Client: The target is a CHAD domain-containing protein from Methylobacterium: MEDFKADLRRQMREIDIATGAAADACLPGLLRRLKHHQNRIAHSGLPLLKLYRTWRIHRLSAAVAEARWHVEQGRLARMGGLAGRR

The starting binder is a nanobody: QVQLVESGGGLVQAGGTLKLSCAASGSTSNIQLMAWYRQAPGKQRELVASILRDGSTSYADSVKGRFTISKDNAENTLYLRMNSLKPEDTAVYYCKALKGGYYGLESYWGQGTQVTVSS

Structure prediction before any mutation:
Amino acid sequence: MEDFKADLRRQMREIDIATGAAADACLPGLLRRLKHHQNRIAHSGLPLLKLYRTWRIHRLSAAVAEARWHVEQGRLARMGGLAGRR
Amino acid sequence: QVQLVESGGGLVQAGGTLKLSCAASGSTSNIQLMAWYRQAPGKQRELVASILRDGSTSYADSVKGRFTISKDNAENTLYLRMNSLKPEDTAVYYCKALKGGYYGLESYWGQGTQVTVSS
């Protein structure tokens, strides 16, 4: 493996580990907000409120999926850097 | 919104020391990670060091043992202490923050501070 390619892979792993940790820290808040709007939409009598909450739920669901993807990339990056330990 | 302002750059002789600062202002309560990046002329921006909210740090191999990242949570200020500077360390140094927003992670960058190391 060429030295500059090894350096690039190491830098990418460190970025993935850091981003995964940051995403993991945000995930509980995202899940709470998603659940809040899911619970509230059943009791929303106004059509504009239902549209607002549907849009929020869509956006928050996408954010949860993205955060989970970052968490998984960070987990994989740590495993790749800890040879023979996992 | 988060604003990041770097300072402490300048011209220094090889073997010298500099301390960079990055002052964060605005909505700083949910910053999960802060980092220093650098970009030399004609090169890609590269990660130098990072610090997580829990205090965990990481360093690029090229700076390990010479550079120290730290953060003052009371002042929302990130530091990079650079010892044993080499001409290869010449670059614009950028501060980055990753903040947890309502819809996930948000990235914020400073405008950078120039570090020039002469022989």

Where do they meet?

Consultant: On a helical surface. Numbering sequentially along each chain, the binder's framework meets target Arg10, Gln11, Glu14 and Ile15. Its CDR loops cover an alanine-rich target stretch from Ala18 to Cys26, and CDR3 also reaches target Arg33, His37 and a patch from Trp55 to Leu60. All structures and binding changes here come from computation, not measurement.

Client: Binder Tyr102, in CDR3, lies against target Arg33, Arg56 and Leu60, with hydrogen bonds to His37 and Arg56 and a backbone one to Arg33. What does Tyr102→Leu do?

Consultant: Predicted affinity falls sharply, and the variant has no reliable placement. Leucine is hydrophobic but lacks the flat ring and hydroxyl, which probably suit this mix of arginines and nonpolar surface. The start remains the incumbent, our best so far.

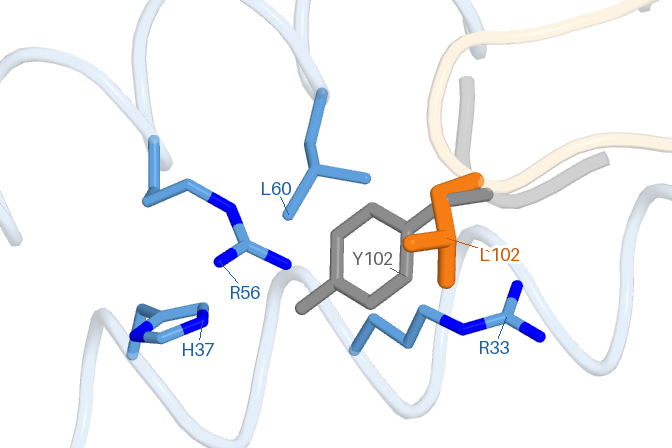
Tyr102→Leu beside target Arg33, His37, Arg56 and Leu60, with the old side chain gray, the new one orange and target residues blue. Dashes in these pictures mark polar contacts in a single prediction; the text goes by what most predictions agree on, which may be fewer bonds.

Client: What about Gly101→Ser with Leu105→Ile? In CDR3, Gly101 makes a backbone hydrogen bond to target Arg33, and Leu105 rests on target Ala22 and Ala23.

Consultant: The pair underperforms badly in silico, leaving no dependable contacts. Serine may restrict the turn, or isoleucine's earlier branching may fit the alanines poorly.

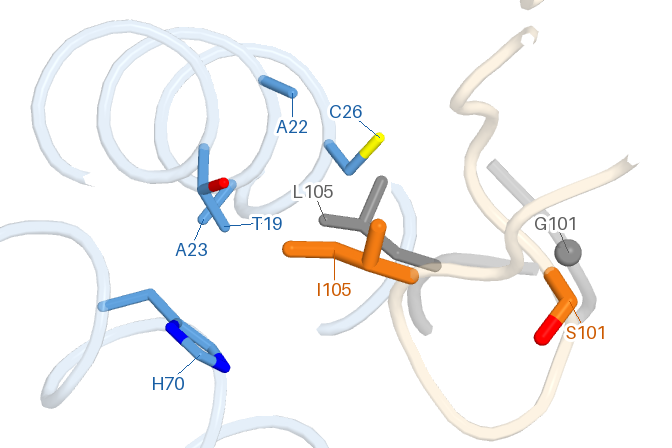
Leu105→Ile and Gly101→Ser with target Thr19, Ala22, Ala23, Cys26 and His70.

Client: And Leu52→Ile with Tyr103→Thr? Leu52, in CDR2, touches target Ala21. Tyr103, in CDR3, meets target Trp55, Arg59 and Leu60 and hydrogen-bonds to Arg56.

Consultant: This is a far poorer predicted binder, of uncertain orientation. Threonine is probably too short to replace the ring, though the isoleucine could share the blame.

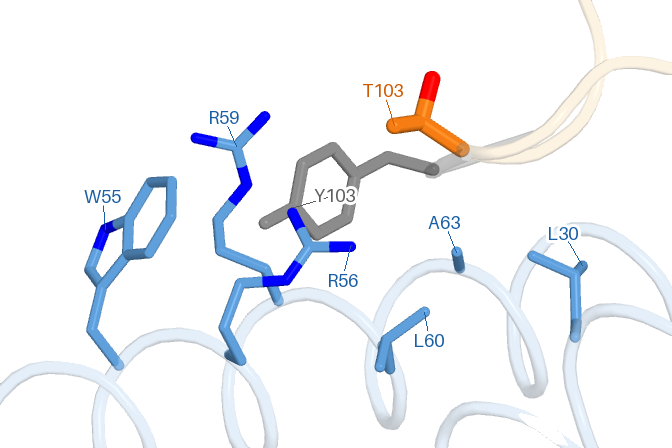
Tyr103→Thr near target Trp55, Arg56, Arg59 and Leu60.

Client: Leu98, in CDR3, only grazes target Thr19 and Ala22. How does Leu98→Phe fare?

Consultant: Predicted affinity decreases steeply, and no convincing complex emerges. Light contact need not mean spare room, and the rigid ring may crowd the helix or its own loop.

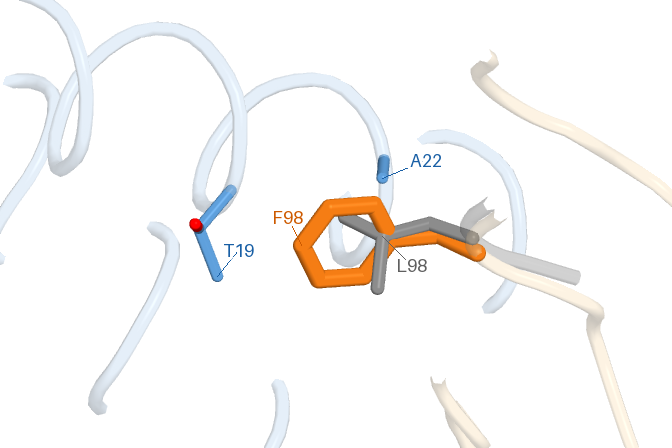
Leu98→Phe beside target Thr19 and Ala22.

Client: What of Gly104→Arg? That CDR3 glycine brushes target Leu30 and Ala63.

Consultant: It is predicted to destabilize the complex severely. The geometry is unresolved, but a long, charged side chain plausibly cannot fit where glycine lets the loop approach the target.

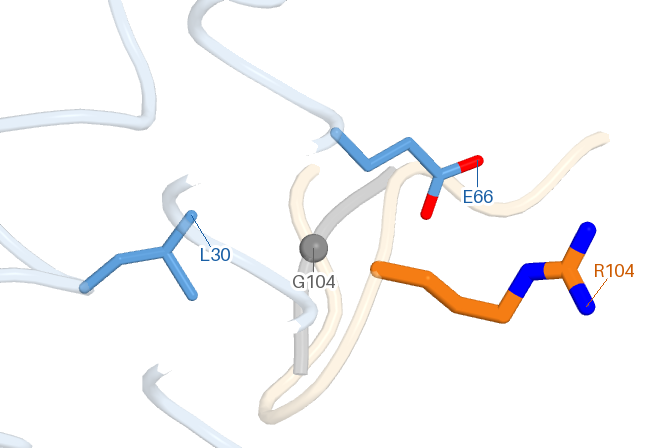
Gly104→Arg with target Leu30 and Glu66.

Client: Suppose Tyr59→Asn accompanies Gly101→Gln. Tyr59, in CDR2, just reaches target Glu14, and Gly101 has its backbone bond to target Arg33.

Consultant: Predicted affinity falls a long way, with no trustworthy binding mode. Losing glycine's flexibility could explain both this and the serine variant, but each carries a second mutation.

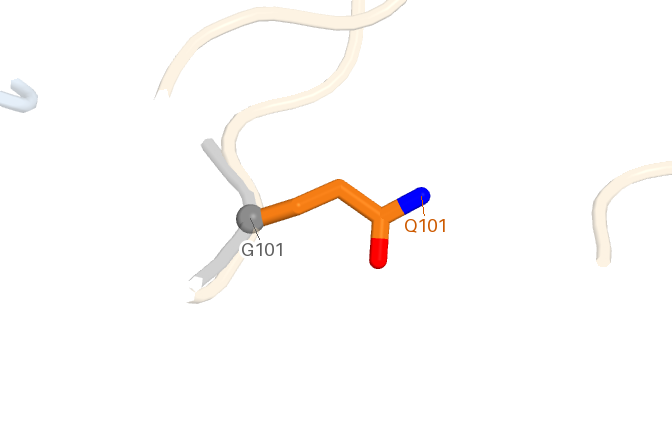
Gly101→Gln, with no target residue near enough to draw.

Client: And Tyr102→Asp, replacing the ring among target Arg33, His37, Arg56 and Leu60?

Consultant: It greatly underperforms in silico and cannot be placed with confidence. A negative charge looks attractive beside arginines, but together with the leucine result, this suggests that tyrosine's reach and shape matter more than charge or hydrophobicity alone.

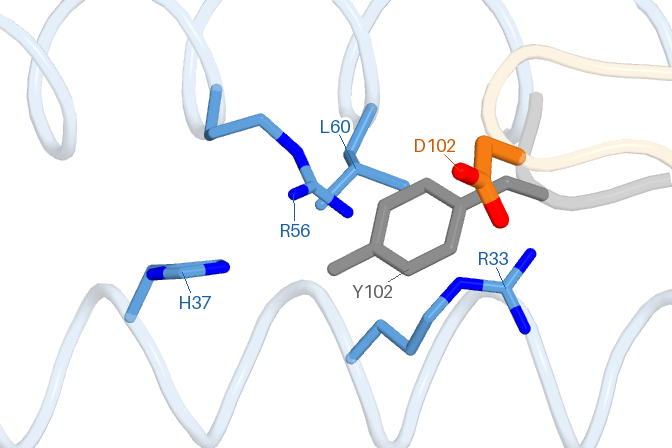
Tyr102→Asp among target Arg33, His37, Arg56 and Leu60.

Client: How about Tyr59→Trp with Gly104→Ala? The tyrosine skims target Glu14, the glycine target Leu30 and Ala63.

Consultant: The result is a much poorer predicted binder with no settled position. Even a methyl group may be too much at binder position 104, although the bulky tryptophan could also be responsible.

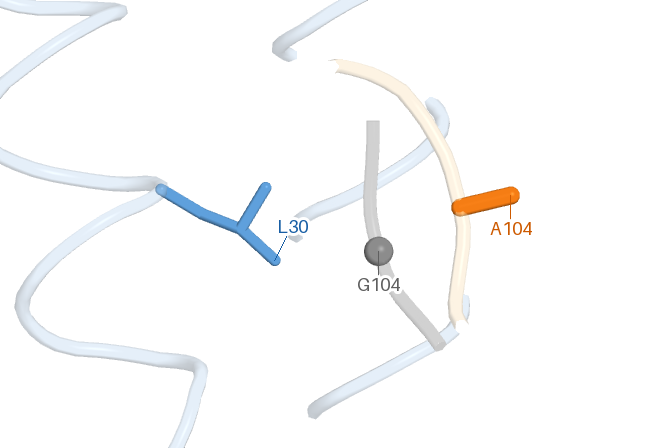
Gly104→Ala beside target Leu30.

Client: Gly100, in CDR3, lightly touches target Cys26. What happens with Gly100→Pro?

Consultant: Predicted affinity decreases greatly. Binder Pro100 and Leu105 now sit against target Cys26, but binder Gln32 loses that contact, and Gly101 loses its backbone bond to target Arg33. Proline's constrained backbone probably reshapes the loop at a cost the new packing cannot repay.

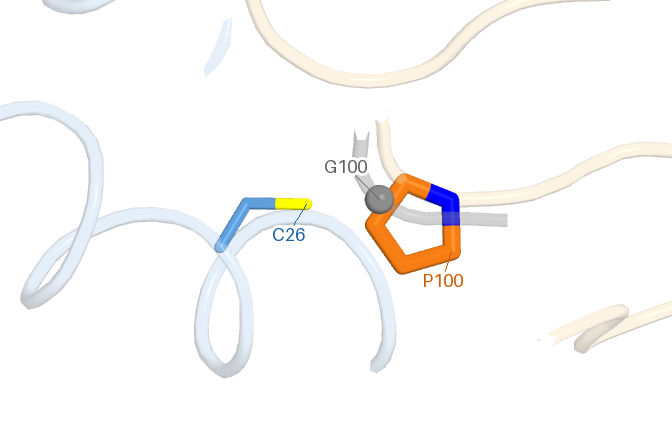
Gly100→Pro beside target Cys26.

Client: Still on the starting design, what about Leu33→Val with Tyr59→His? Leu33, in CDR1, rests on target Ala18, and Tyr59 grazes target Glu14.

Consultant: Predicted affinity rises sharply, and this variant becomes the incumbent. Val33 keeps the Ala18 contact, while His59 has no consistent target partner. Binder Leu47 gains a backbone hydrogen bond to target Gln11, binder Ser58 hydrogen-bonds to target Glu14, and binder Leu98 settles against target Thr19. Smaller side chains may let the nanobody seat closer to the helix, but neither mutation can be credited alone.

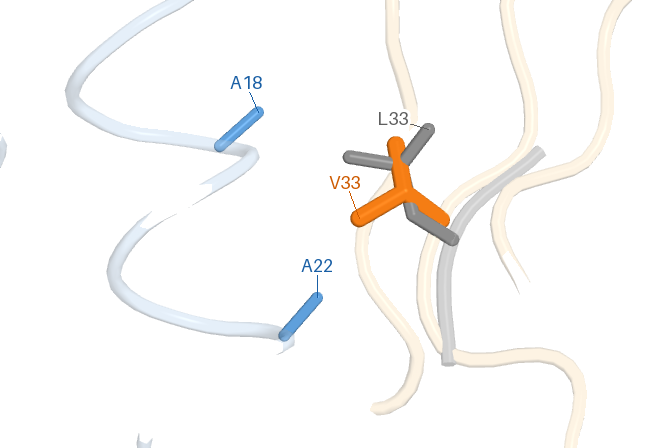
Leu33→Val with target Ala18 and Ala22.

Client: From that incumbent, what do Val33→Leu and Tyr102→Asp do? Val33 touches target Ala18, and Tyr102 still engages target Arg33, His37, Arg56 and Leu60.

Consultant: Together they are predicted to destabilize the complex strongly. Leu33 still meets Ala18, but Asp102 loses tyrosine's hydrogen bonds and only skims the target. The new bonds from binder Leu47 and Ser58 vanish, and binder Tyr103 leaves target Leu60. Aspartate is a likely culprit given its earlier result, though restoring leucine may also undo the closer seating.

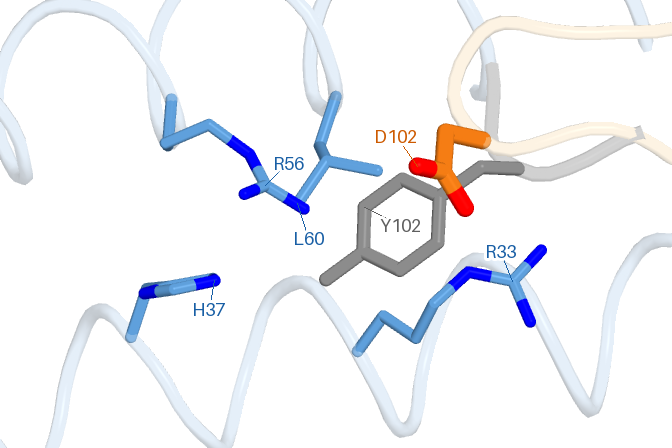
Tyr102→Asp with target Arg33, His37, Arg56 and Leu60.

Client: In the incumbent's CDR2, Ser58 hydrogen-bonds to target Glu14. What about Ser58→Phe?

Consultant: It outperforms the incumbent in silico and is carried forward with Val33 and His59. Phe58 trades the hydrogen bond for packing against target Arg10, Gln11 and Glu14. Target Gln11 also gains a hydrogen bond from binder Glu46 and contact with binder Ala60, while binder Leu47 rests on target Ile15. Long polar side chains have nonpolar stems, and covering them with a ring is probably worth more than serine's bond.

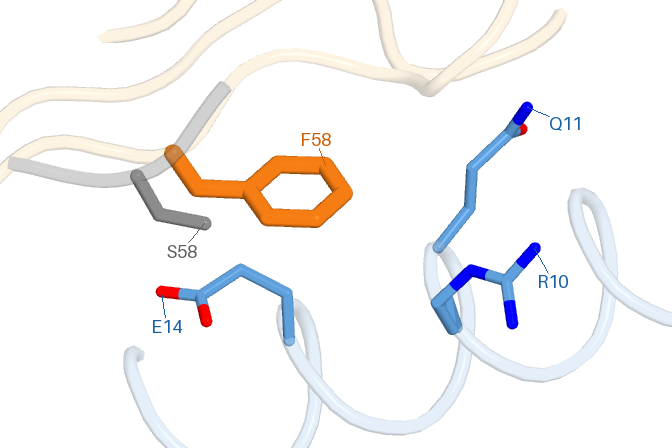
Ser58→Phe beside target Arg10, Gln11 and Glu14.

Client: On that background, how do Gly101→Arg and Gly104→Pro fare? Gly101 has its backbone bond to target Arg33, and Gly104 brushes target Leu30 and Ala63.

Consultant: Predicted affinity falls steeply, with no credible arrangement of the complex. Arginine may be repelled by target Arg33, and either mutation could deny the loop a conformation that glycine allows.

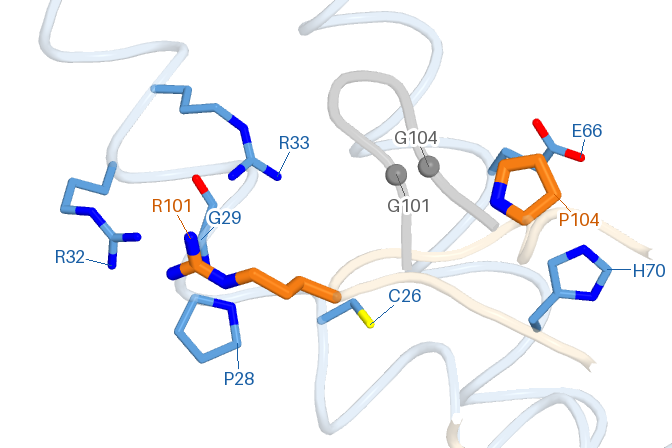
Gly101→Arg and Gly104→Pro laid onto the earlier design's pose, with target residues including Cys26, Arg32, Arg33 and Glu66.

Client: And Tyr103→Phe with Leu105→Arg? Here Tyr103 hydrogen-bonds to target Arg56 and lies against Arg59 and Leu60, while binder Leu105 covers target Ala22 and Ala23.

Consultant: That variant underperforms heavily in silico, and its contacts are uncertain. Phenylalanine removes the hydroxyl, and arginine brings charge to a nonpolar patch. Either could account for it.

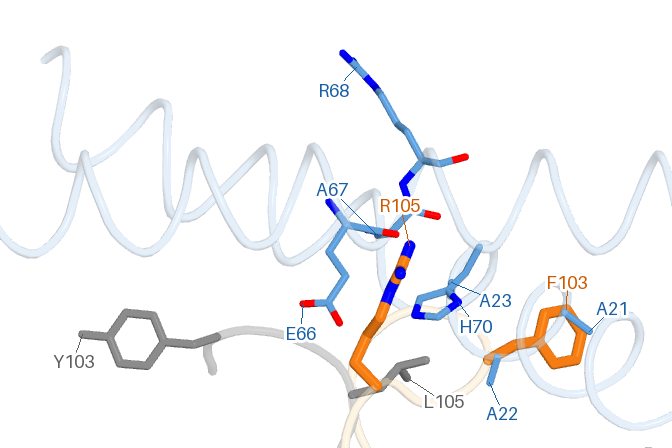
Tyr103→Phe and Leu105→Arg laid onto the earlier design's pose, with target residues including Ala22, Ala23, Glu66 and His70.

Client: What does Leu105→Ser do alone, at those same target alanines?

Consultant: It makes a far poorer predicted binder, without a well-defined fit. Small, polar serine presumably leaves the alanines uncovered. Since the isoleucine and arginine variants also fare badly, leucine's size and shape may both matter, though only serine is tested alone.

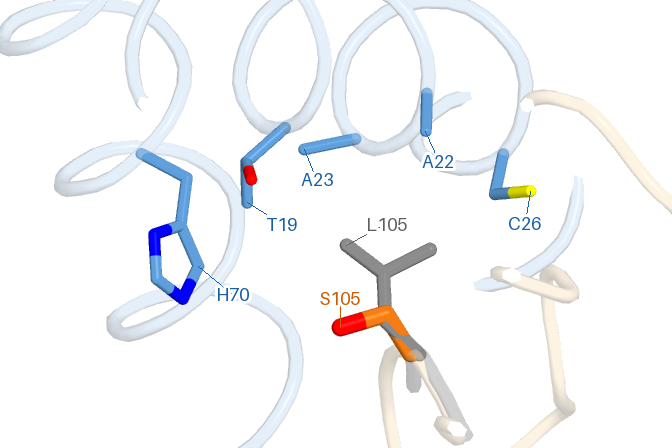
Leu105→Ser with target Thr19, Ala22, Ala23, Cys26 and His70.

Client: What about Tyr102→Val with Tyr103→Gly? Between them, these rings contact target Arg33, His37, Arg56, Arg59 and Leu60.

Consultant: Predicted affinity decreases drastically, and the binder's location is unclear. Removing both rings probably strips away much of CDR3's packing and hydrogen bonding, though their shares cannot be separated.

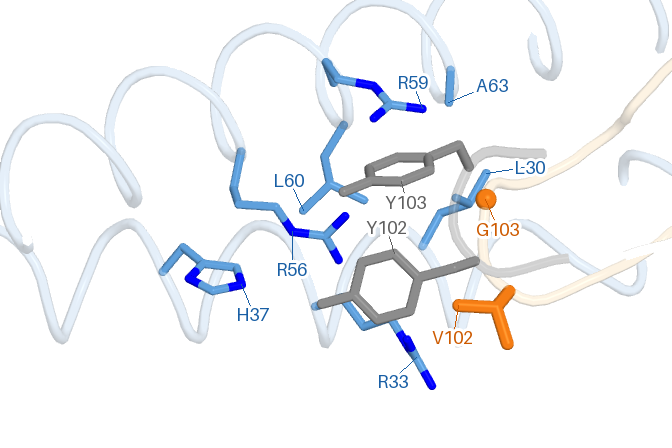
Tyr102→Val and Tyr103→Gly near target Arg33, His37, Arg56, Arg59 and Leu60.

Client: Which design is best overall?

Consultant: The one carrying Leu33→Val, Ser58→Phe and Tyr59→His, a far better predicted binder than the start, with a confidently modelled interface: QVQLVESGGGLVQAGGTLKLSCAASGSTSNIQVMAWYRQAPGKQRELVASILRDGSTFHADSVKGRFTISKDNAENTLYLRMNSLKPEDTAVYYCKALKGGYYGLESYWGQGTQVTVSS

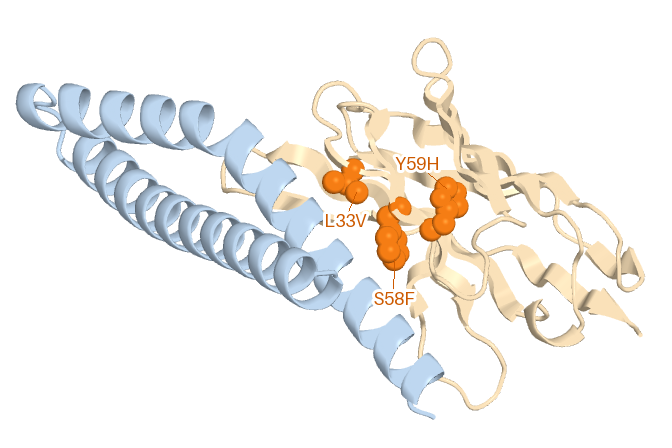
The final complex, target pale blue and binder pale orange, with side chains that differ from the start as orange spheres.

Client: So what does this target want from a binder?

Consultant: In CDR3, the predictions favor tyrosine at 102, offering a ring and hydrogen bonds around target Arg33, His37 and Arg56, and hydrophobic leucine at 105 over target Ala22 and Ala23. They favor keeping Leu98 and the glycines at 100 and 104. Gly101 and Tyr103 also look worth preserving, although they change only in paired mutations.

Elsewhere on the binder, they favor an aromatic ring at 58 across target Arg10, Gln11 and Glu14, and the smaller Val33 and His59 as a pair. The modelled framework contributes too, with binder Leu47 against target Ile15 and binder Asp61 in a salt bridge with target Arg10. The predictions argue against stiffening or crowding CDR3, putting polar side chains over the alanines, and trading Tyr102 for an acid simply because arginines are nearby.